Our target was a phage gp6-like head-tail connector protein from Bacillota, possibly just one domain of it, and our binder was a nanobody of 119 residues.

Target sequence: MIPMPELRTKLRKLLDEQIPAGGSDADTRFLDADIDELLNEATNIYEAAATGWTLKAAMLQRELGQVESYSVGQERYDMRKLQDMVNYALKMAETYSRMAASSMGSVILRIQPPEVL

Starting nanobody: QVKLQESGGGLVQPGGSLRLSCASSVPISEFSLMGWYRQAPGKQRELVAGIISYGTIVYADSVKGRFTISRDDAKNTVFLQMNSLTTEDTAVYYCNALLLVDDEVSSYWGQGTQVTVSS

The site was a helical surface, with an acidic patch at Glu37 and Glu41, a stretch from Thr51 to Gln66, and another from Val86 to Ser97. The nanobody met it with all three CDR loops and part of its framework. Residues are numbered sequentially along each chain, without an antibody numbering scheme.

Nothing here was measured in a lab: every structure and every outcome came from computational prediction.

## Mutant 1: Ile52Leu and Ser107Thr

This pair was predicted to associate about as readily as the starting design, which we kept. In CDR2, Ile52 had rested against the target's Thr54 and Ala93, whereas leucine reached only Ala93. In CDR3, Ser107 had hydrogen-bonded to the target's Gln61, which threonine merely grazed. Together, these conservative changes were tolerated despite the thinner contacts.

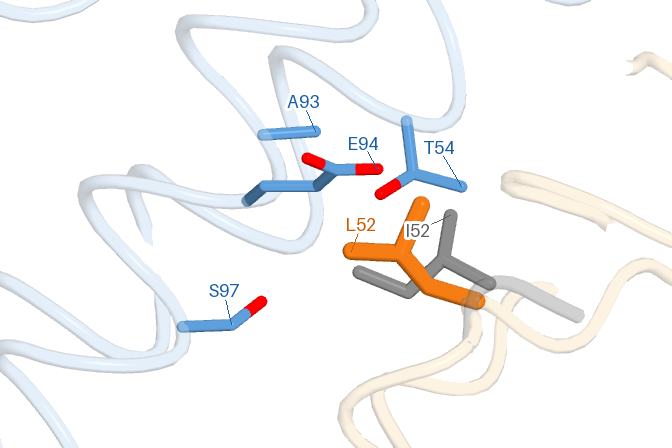
Ile52Leu near target Thr54, Ala93, Glu94 and Ser97, with the old side chain gray, the new one orange and target residues blue. Throughout, dashed lines are the polar contacts of just the one model drawn; only those that persist from model to model count as bonds in the text.

## Mutant 2: Asn96Ala

Predicted binding surpassed that of the starting design, and Ala96 was carried forward. Both asparagine and alanine only brushed the target's Gln61, but their CDR3 neighbors gained: the Ala97 backbone hydrogen-bonded to Gln61, Leu98 reached the target's Val86, and Leu100 reached its Leu90. Although the binder's Leu33 lost Leu90, the smaller residue may have let the loop settle better.

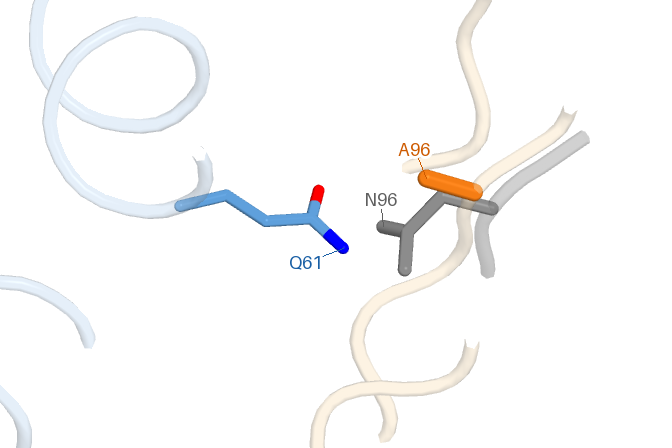
Asn96Ala beside target Gln61.

## Mutant 3: Leu98Arg

Modelled binding weakened sharply relative to the best design so far. Leu98 in CDR3 had nestled among the target's Gln61, Val86 and Leu90. Arginine kept only Leu90, the binder shifted, and CDR1 contacts with the target's Ala57, Ala58 and Leu90 disappeared. A long, charged side chain probably suited this largely nonpolar patch poorly.

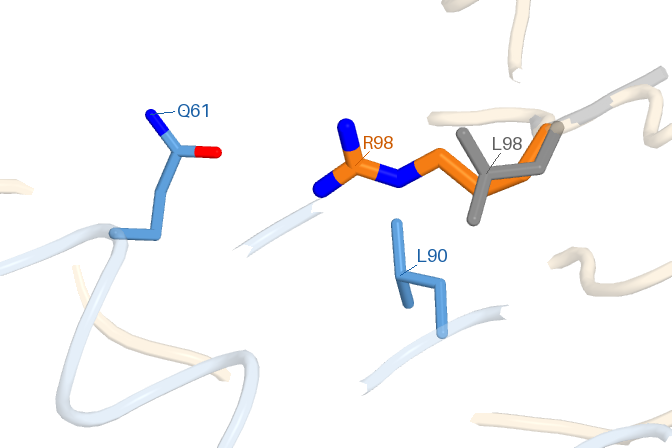
Leu98Arg near target Gln61 and Leu90, with the old binder laid onto the new pose.

## Mutant 4: Ile57Phe

This mutant was expected to associate far less readily than the best design so far. Ile57 in CDR2 had made no lasting contact with the target, and phenylalanine only skimmed the target's Thr51. The contacts did not explain so large a loss.

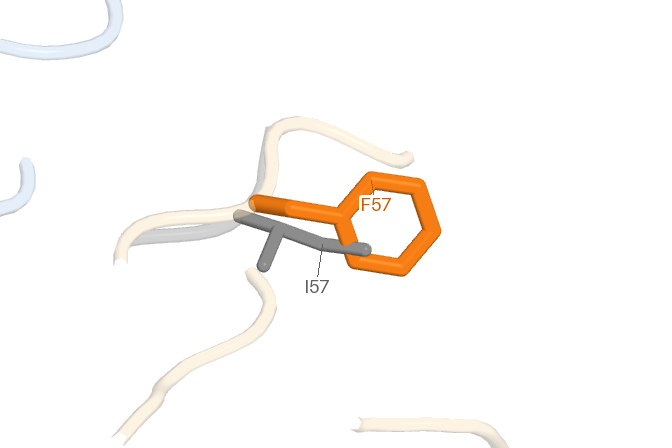
Ile57Phe, with no target residue close enough to be drawn.

## Mutant 5: Val58Ile

Computed binding resembled that of the best design so far, so valine stayed. At this CDR2 position, both residues lay against the target's Thr54 and Leu55. Isoleucine preserves valine's branched, nonpolar character, and its extra carbon apparently fitted without adding anything.

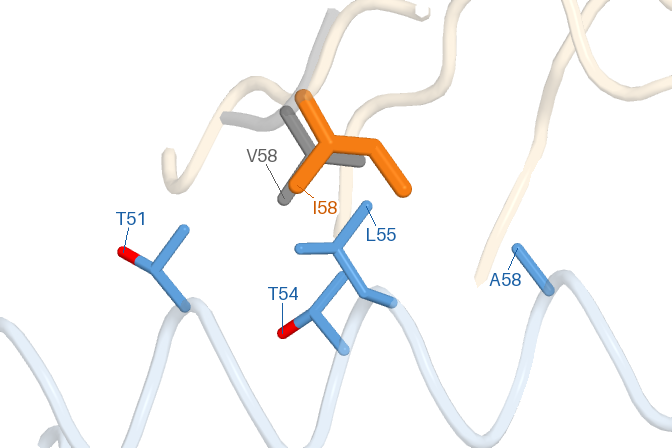
Val58Ile near target Thr51, Thr54, Leu55 and Ala58.

## Mutant 6: Ser107Lys

Predicted binding fell steeply relative to the best design so far. Ser107 had hydrogen-bonded to the target's Gln61, but with lysine no reliable placement of the binder emerged. Threonine had been tolerated in the first mutant without that bond, so lysine's length or charge was the likelier problem.

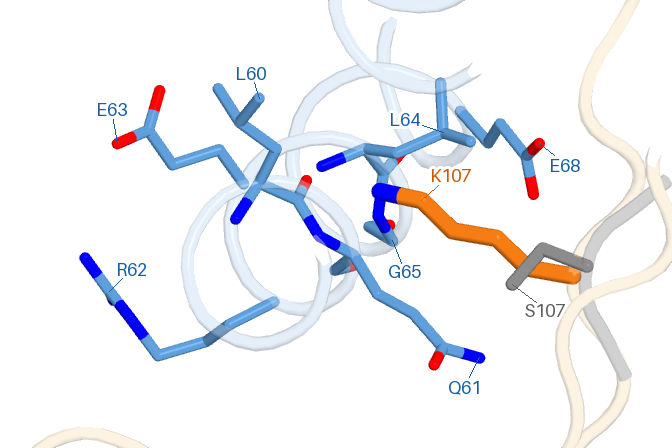
Ser107Lys laid onto the earlier design's pose, near target Gln61, Arg62, Leu64 and Gly65.

## Mutant 7: Ser32Thr

This mutant was predicted to associate more readily than the best design so far, and Thr32 was carried forward. Ser32 in CDR1 had touched the target's Leu90; threonine kept that and reached Glu94, plausibly helped by its extra methyl group. The binder also shifted. Its Tyr37 traded a hydrogen bond to the target's Ala58 backbone for contact with Gln61, and its Leu33 left Ala57 and Ala58, so the benefit may not have been purely local.

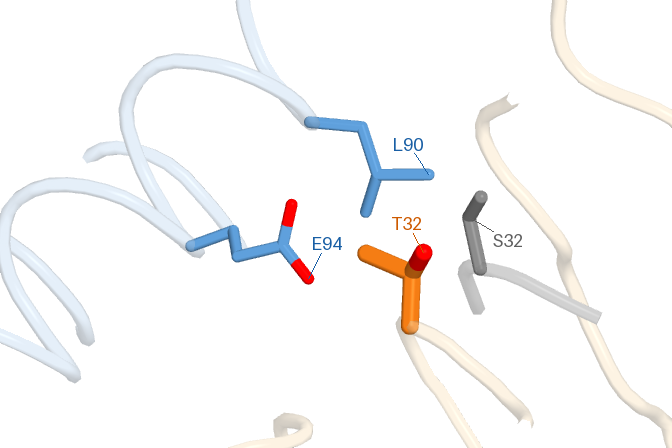
Ser32Thr beside target Leu90 and Glu94.

## Mutant 8: Val105Ala

Modelled binding matched that of the best design so far, and we kept valine. Val105 in CDR3 had leaned on the target's Asn87 and Leu90. Alanine gave up that packing but hydrogen-bonded to Asn87 through its backbone, while the binder's Leu100 also reached Asn87. These gains may have offset the lost bulk.

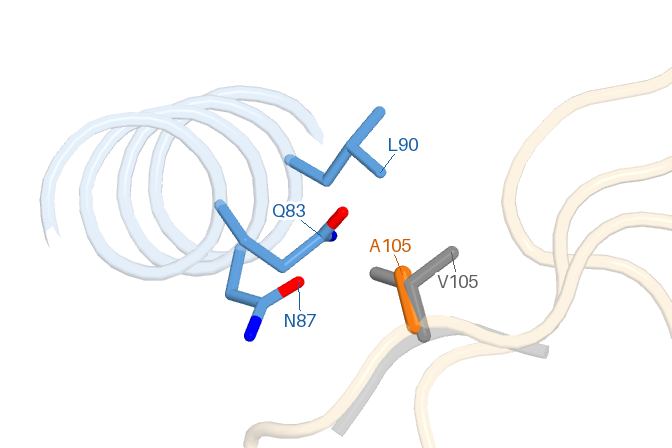
Val105Ala near target Gln83, Asn87 and Leu90.

## Mutant 9: Tyr54Phe and Leu100Ser

Computed binding weakened relative to the best design so far. The binder's Tyr54, in CDR2, had lain against the target's Glu94, Ser97 and Arg98; phenylalanine exchanged Arg98 for Ala93. In CDR3, Leu100's packing against the target's Lys91 gave way to a serine hydrogen bond with Asn87. The binder shifted, and its Thr32 lost Glu94. Either the missing hydroxyl or the missing leucine bulk could have been responsible.

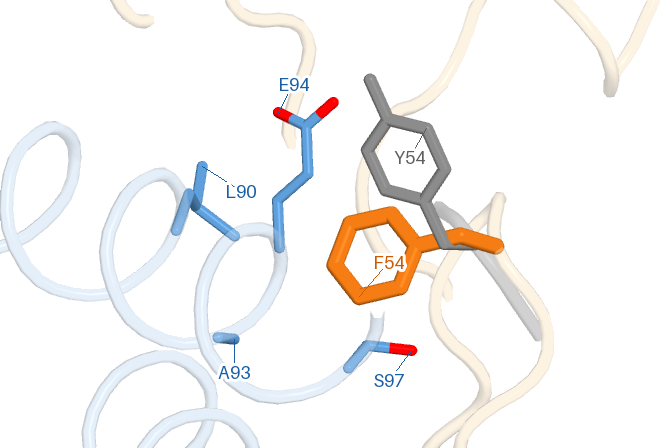
Tyr54Phe near target Leu90, Ala93, Glu94 and Ser97, with the old binder laid onto the new pose.

## Mutant 10: Val58His

This mutant was expected to associate far less readily than the best design so far. Val58 had sat against the target's Thr51, Thr54 and Leu55, and histidine left the binder without a trustworthy pose. Since isoleucine had been accepted, this surface seemed to prefer a branched aliphatic group to a polar ring.

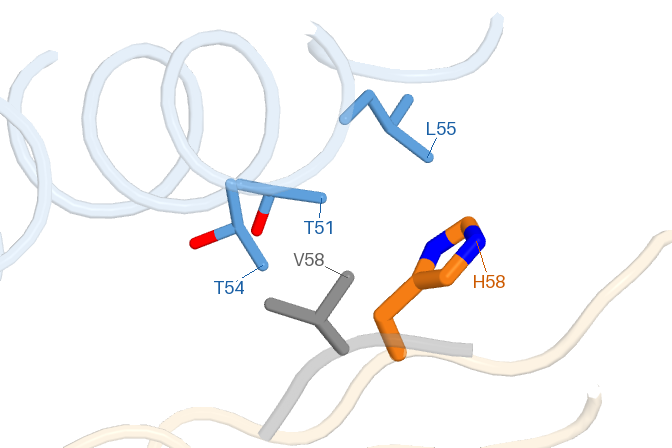
Val58His near target Thr51, Thr54 and Leu55.

## Mutant 11: Tyr54Arg and Glu104Ser

Predicted binding trailed far behind that of the best design so far. Replacing the binder's Tyr54 with arginine lost the target's Glu94 and put a positive charge beside its Arg98. In CDR3, Glu104Ser removed a like-charge pairing with the target's Asp84, but also a hydrogen bond to Asn87. Repulsion from Arg98 was a plausible cause, though neither substitution was tested alone.

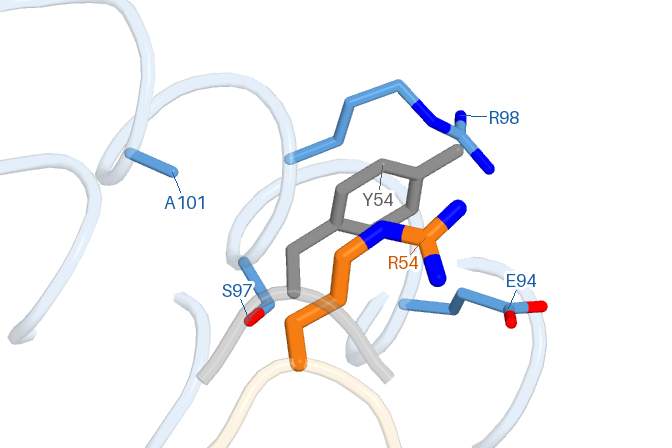
Tyr54Arg near target Glu94, Ser97, Arg98 and Ala101.

## Mutant 12: Thr56Tyr

Modelled binding dropped sharply relative to the best design so far. Thr56 in CDR2 had touched the target's Ala50 and hydrogen-bonded to Ser97 through both side chain and backbone. Tyrosine spread across the target's Glu47, Ala50, Thr51 and Ser97, but those hydrogen bonds vanished and the binder shifted. Broader contact apparently could not replace a small residue's close fit.

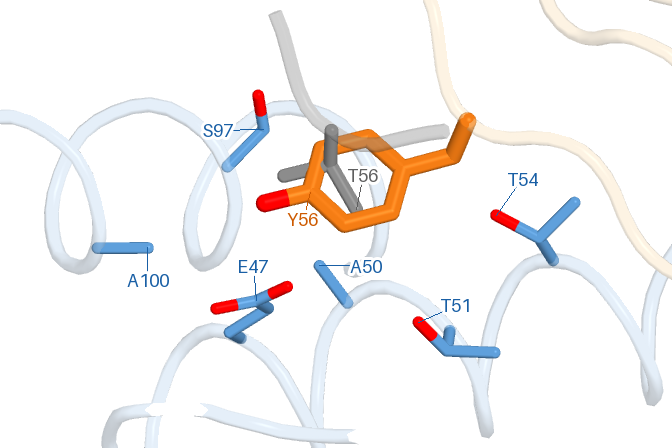
Thr56Tyr near target Glu47, Ala50, Thr51 and Ser97.

## Mutant 13: Ile52Gly and Val58Ile

This pair was predicted to associate more readily than the best design so far, and both substitutions were carried forward. Ile52 had touched the target's Thr54 and Ser97, while glycine made no persistent contact. Ile58 kept the target's Thr54 and Leu55 but lost Thr51. The binder shifted: its Leu33 met Thr54 and Ala58, and its Tyr37 regained the hydrogen bond to the Ala58 backbone.

Val58Ile alone had been neutral in an earlier design, hinting that glycine made room for a better fit. Glycine was never tried alone, however, so the gain belonged to the pair.

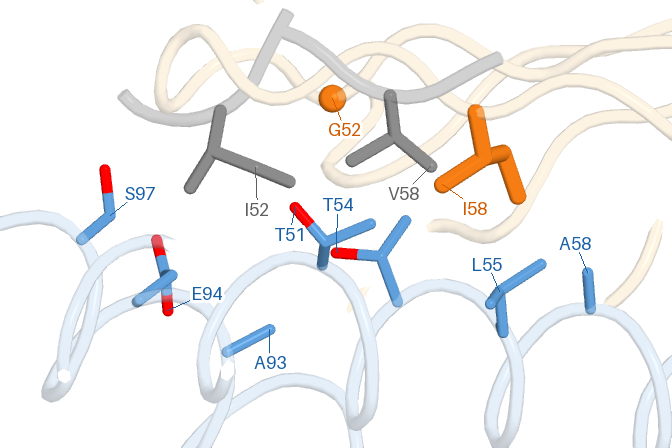
Val58Ile and Ile52Gly near target Thr54, Leu55, Ala58, Ala93 and Ser97.

## Mutant 14: Tyr54Glu and Asp103Tyr

Computed binding fell far short of that of the best design so far. The binder's Tyr54 had by now covered the target's Thr54, Ala93, Glu94 and Ser97, hydrogen-bonding to Thr54 and Ser97. Glutamate kept only its packing against Ser97 and placed a negative charge near Glu94. In CDR3, Asp103Tyr preserved a backbone hydrogen bond to the target's Asn87 but lost the salt bridge to Lys91. Either change could have been costly.

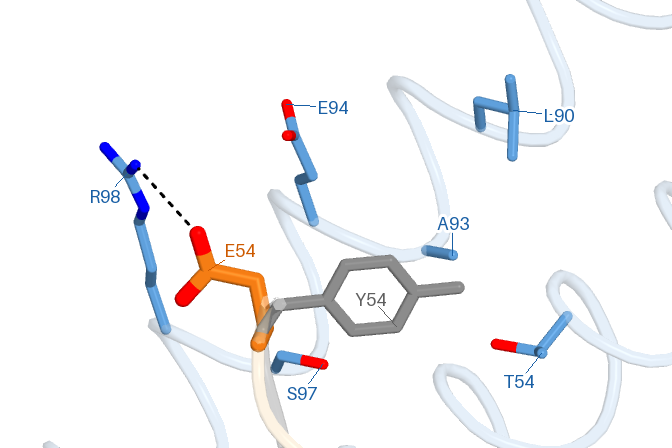
Tyr54Glu near target Thr54, Ala93, Glu94 and Ser97.

## Mutant 15: Ile58Arg and Ala97Thr

Predicted binding weakened greatly relative to the best design so far. Ile58 had rested on the target's Thr54 and Leu55, and the Ala97 backbone in CDR3 had bonded to its Gln61. The mutant could not be placed with confidence. Arginine may have suited this spot as poorly as histidine, but a contribution from threonine could not be excluded.

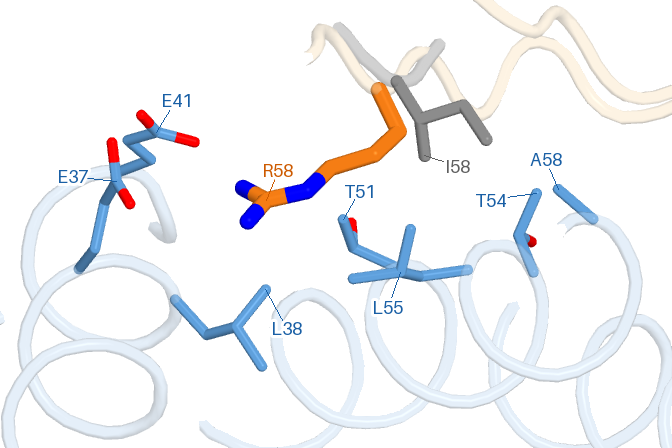
Ile58Arg near target Glu37, Glu41, Thr54 and Leu55.

## Mutant 16: Leu98Phe

This mutant was expected to associate far less readily than the best design so far. Of Leu98's target partners, phenylalanine kept Gln61 and lost Val86 and Leu90, and the binder's Ala97 lost its backbone hydrogen bond to Gln61. Taken with the arginine result, this suggested that leucine's size and shape mattered, beyond its being nonpolar.

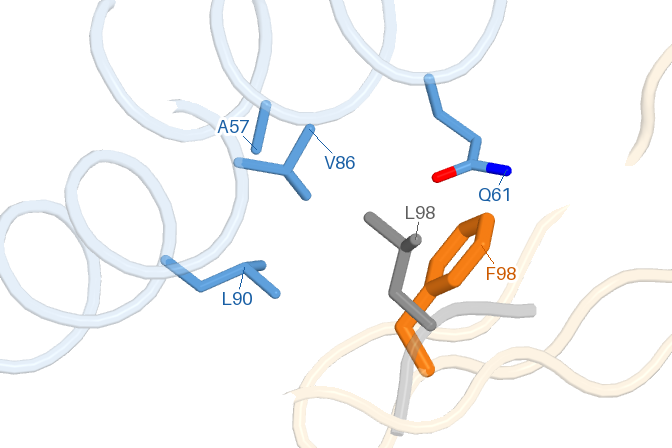
Leu98Phe near target Ala57, Gln61, Val86 and Leu90.

## The design and its site

The best design overall was mutant 13, carrying Ser32Thr, Ile52Gly, Val58Ile and Asn96Ala. It was predicted to bind far better than the starting nanobody, with a confidently modelled interface.

Final nanobody: QVKLQESGGGLVQPGGSLRLSCASSVPISEFTLMGWYRQAPGKQRELVAGIGSYGTIIYADSVKGRFTISRDDAKNTVFLQMNSLTTEDTAVYYCAALLLVDDEVSSYWGQGTQVTVSS

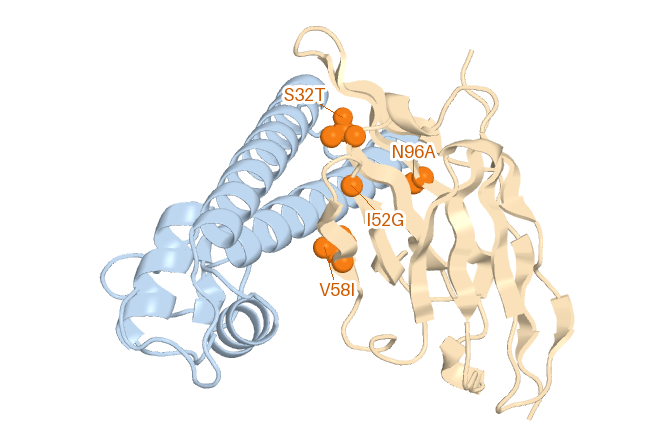
The whole final complex, with the target pale blue, the binder pale orange and side chains that differ from the start as orange spheres.

So what did this target want? The predictions favored aliphatic side chains of the right size: leucine at binder position 98 against the target's Gln61, Val86 and Leu90, and valine or isoleucine at 58 against its Thr54 and Leu55. They favored small residues nearby, with threonine at binder positions 32 and 56, alanine at 96, and glycine at 52 when paired with Ile58.

Around that core, the favored design kept binder Leu33 and Leu100 against the target's Leu90. Its Tyr37, Ser107 and Ala97 backbone hydrogen-bonded to the target's Gln61, while its Asp103 paired with Lys91 and its Lys64 with Glu37 and Glu41. Binder Tyr54 also looked worth keeping, although it was only ever replaced alongside another substitution.

The predictions argued against rings at binder positions 56, 57, 58 and 98, and against long, positive side chains at 98 and 107. More tentatively, they disfavored arginine at 58 and either charge at 54, which lay near both the target's Glu94 and its Arg98.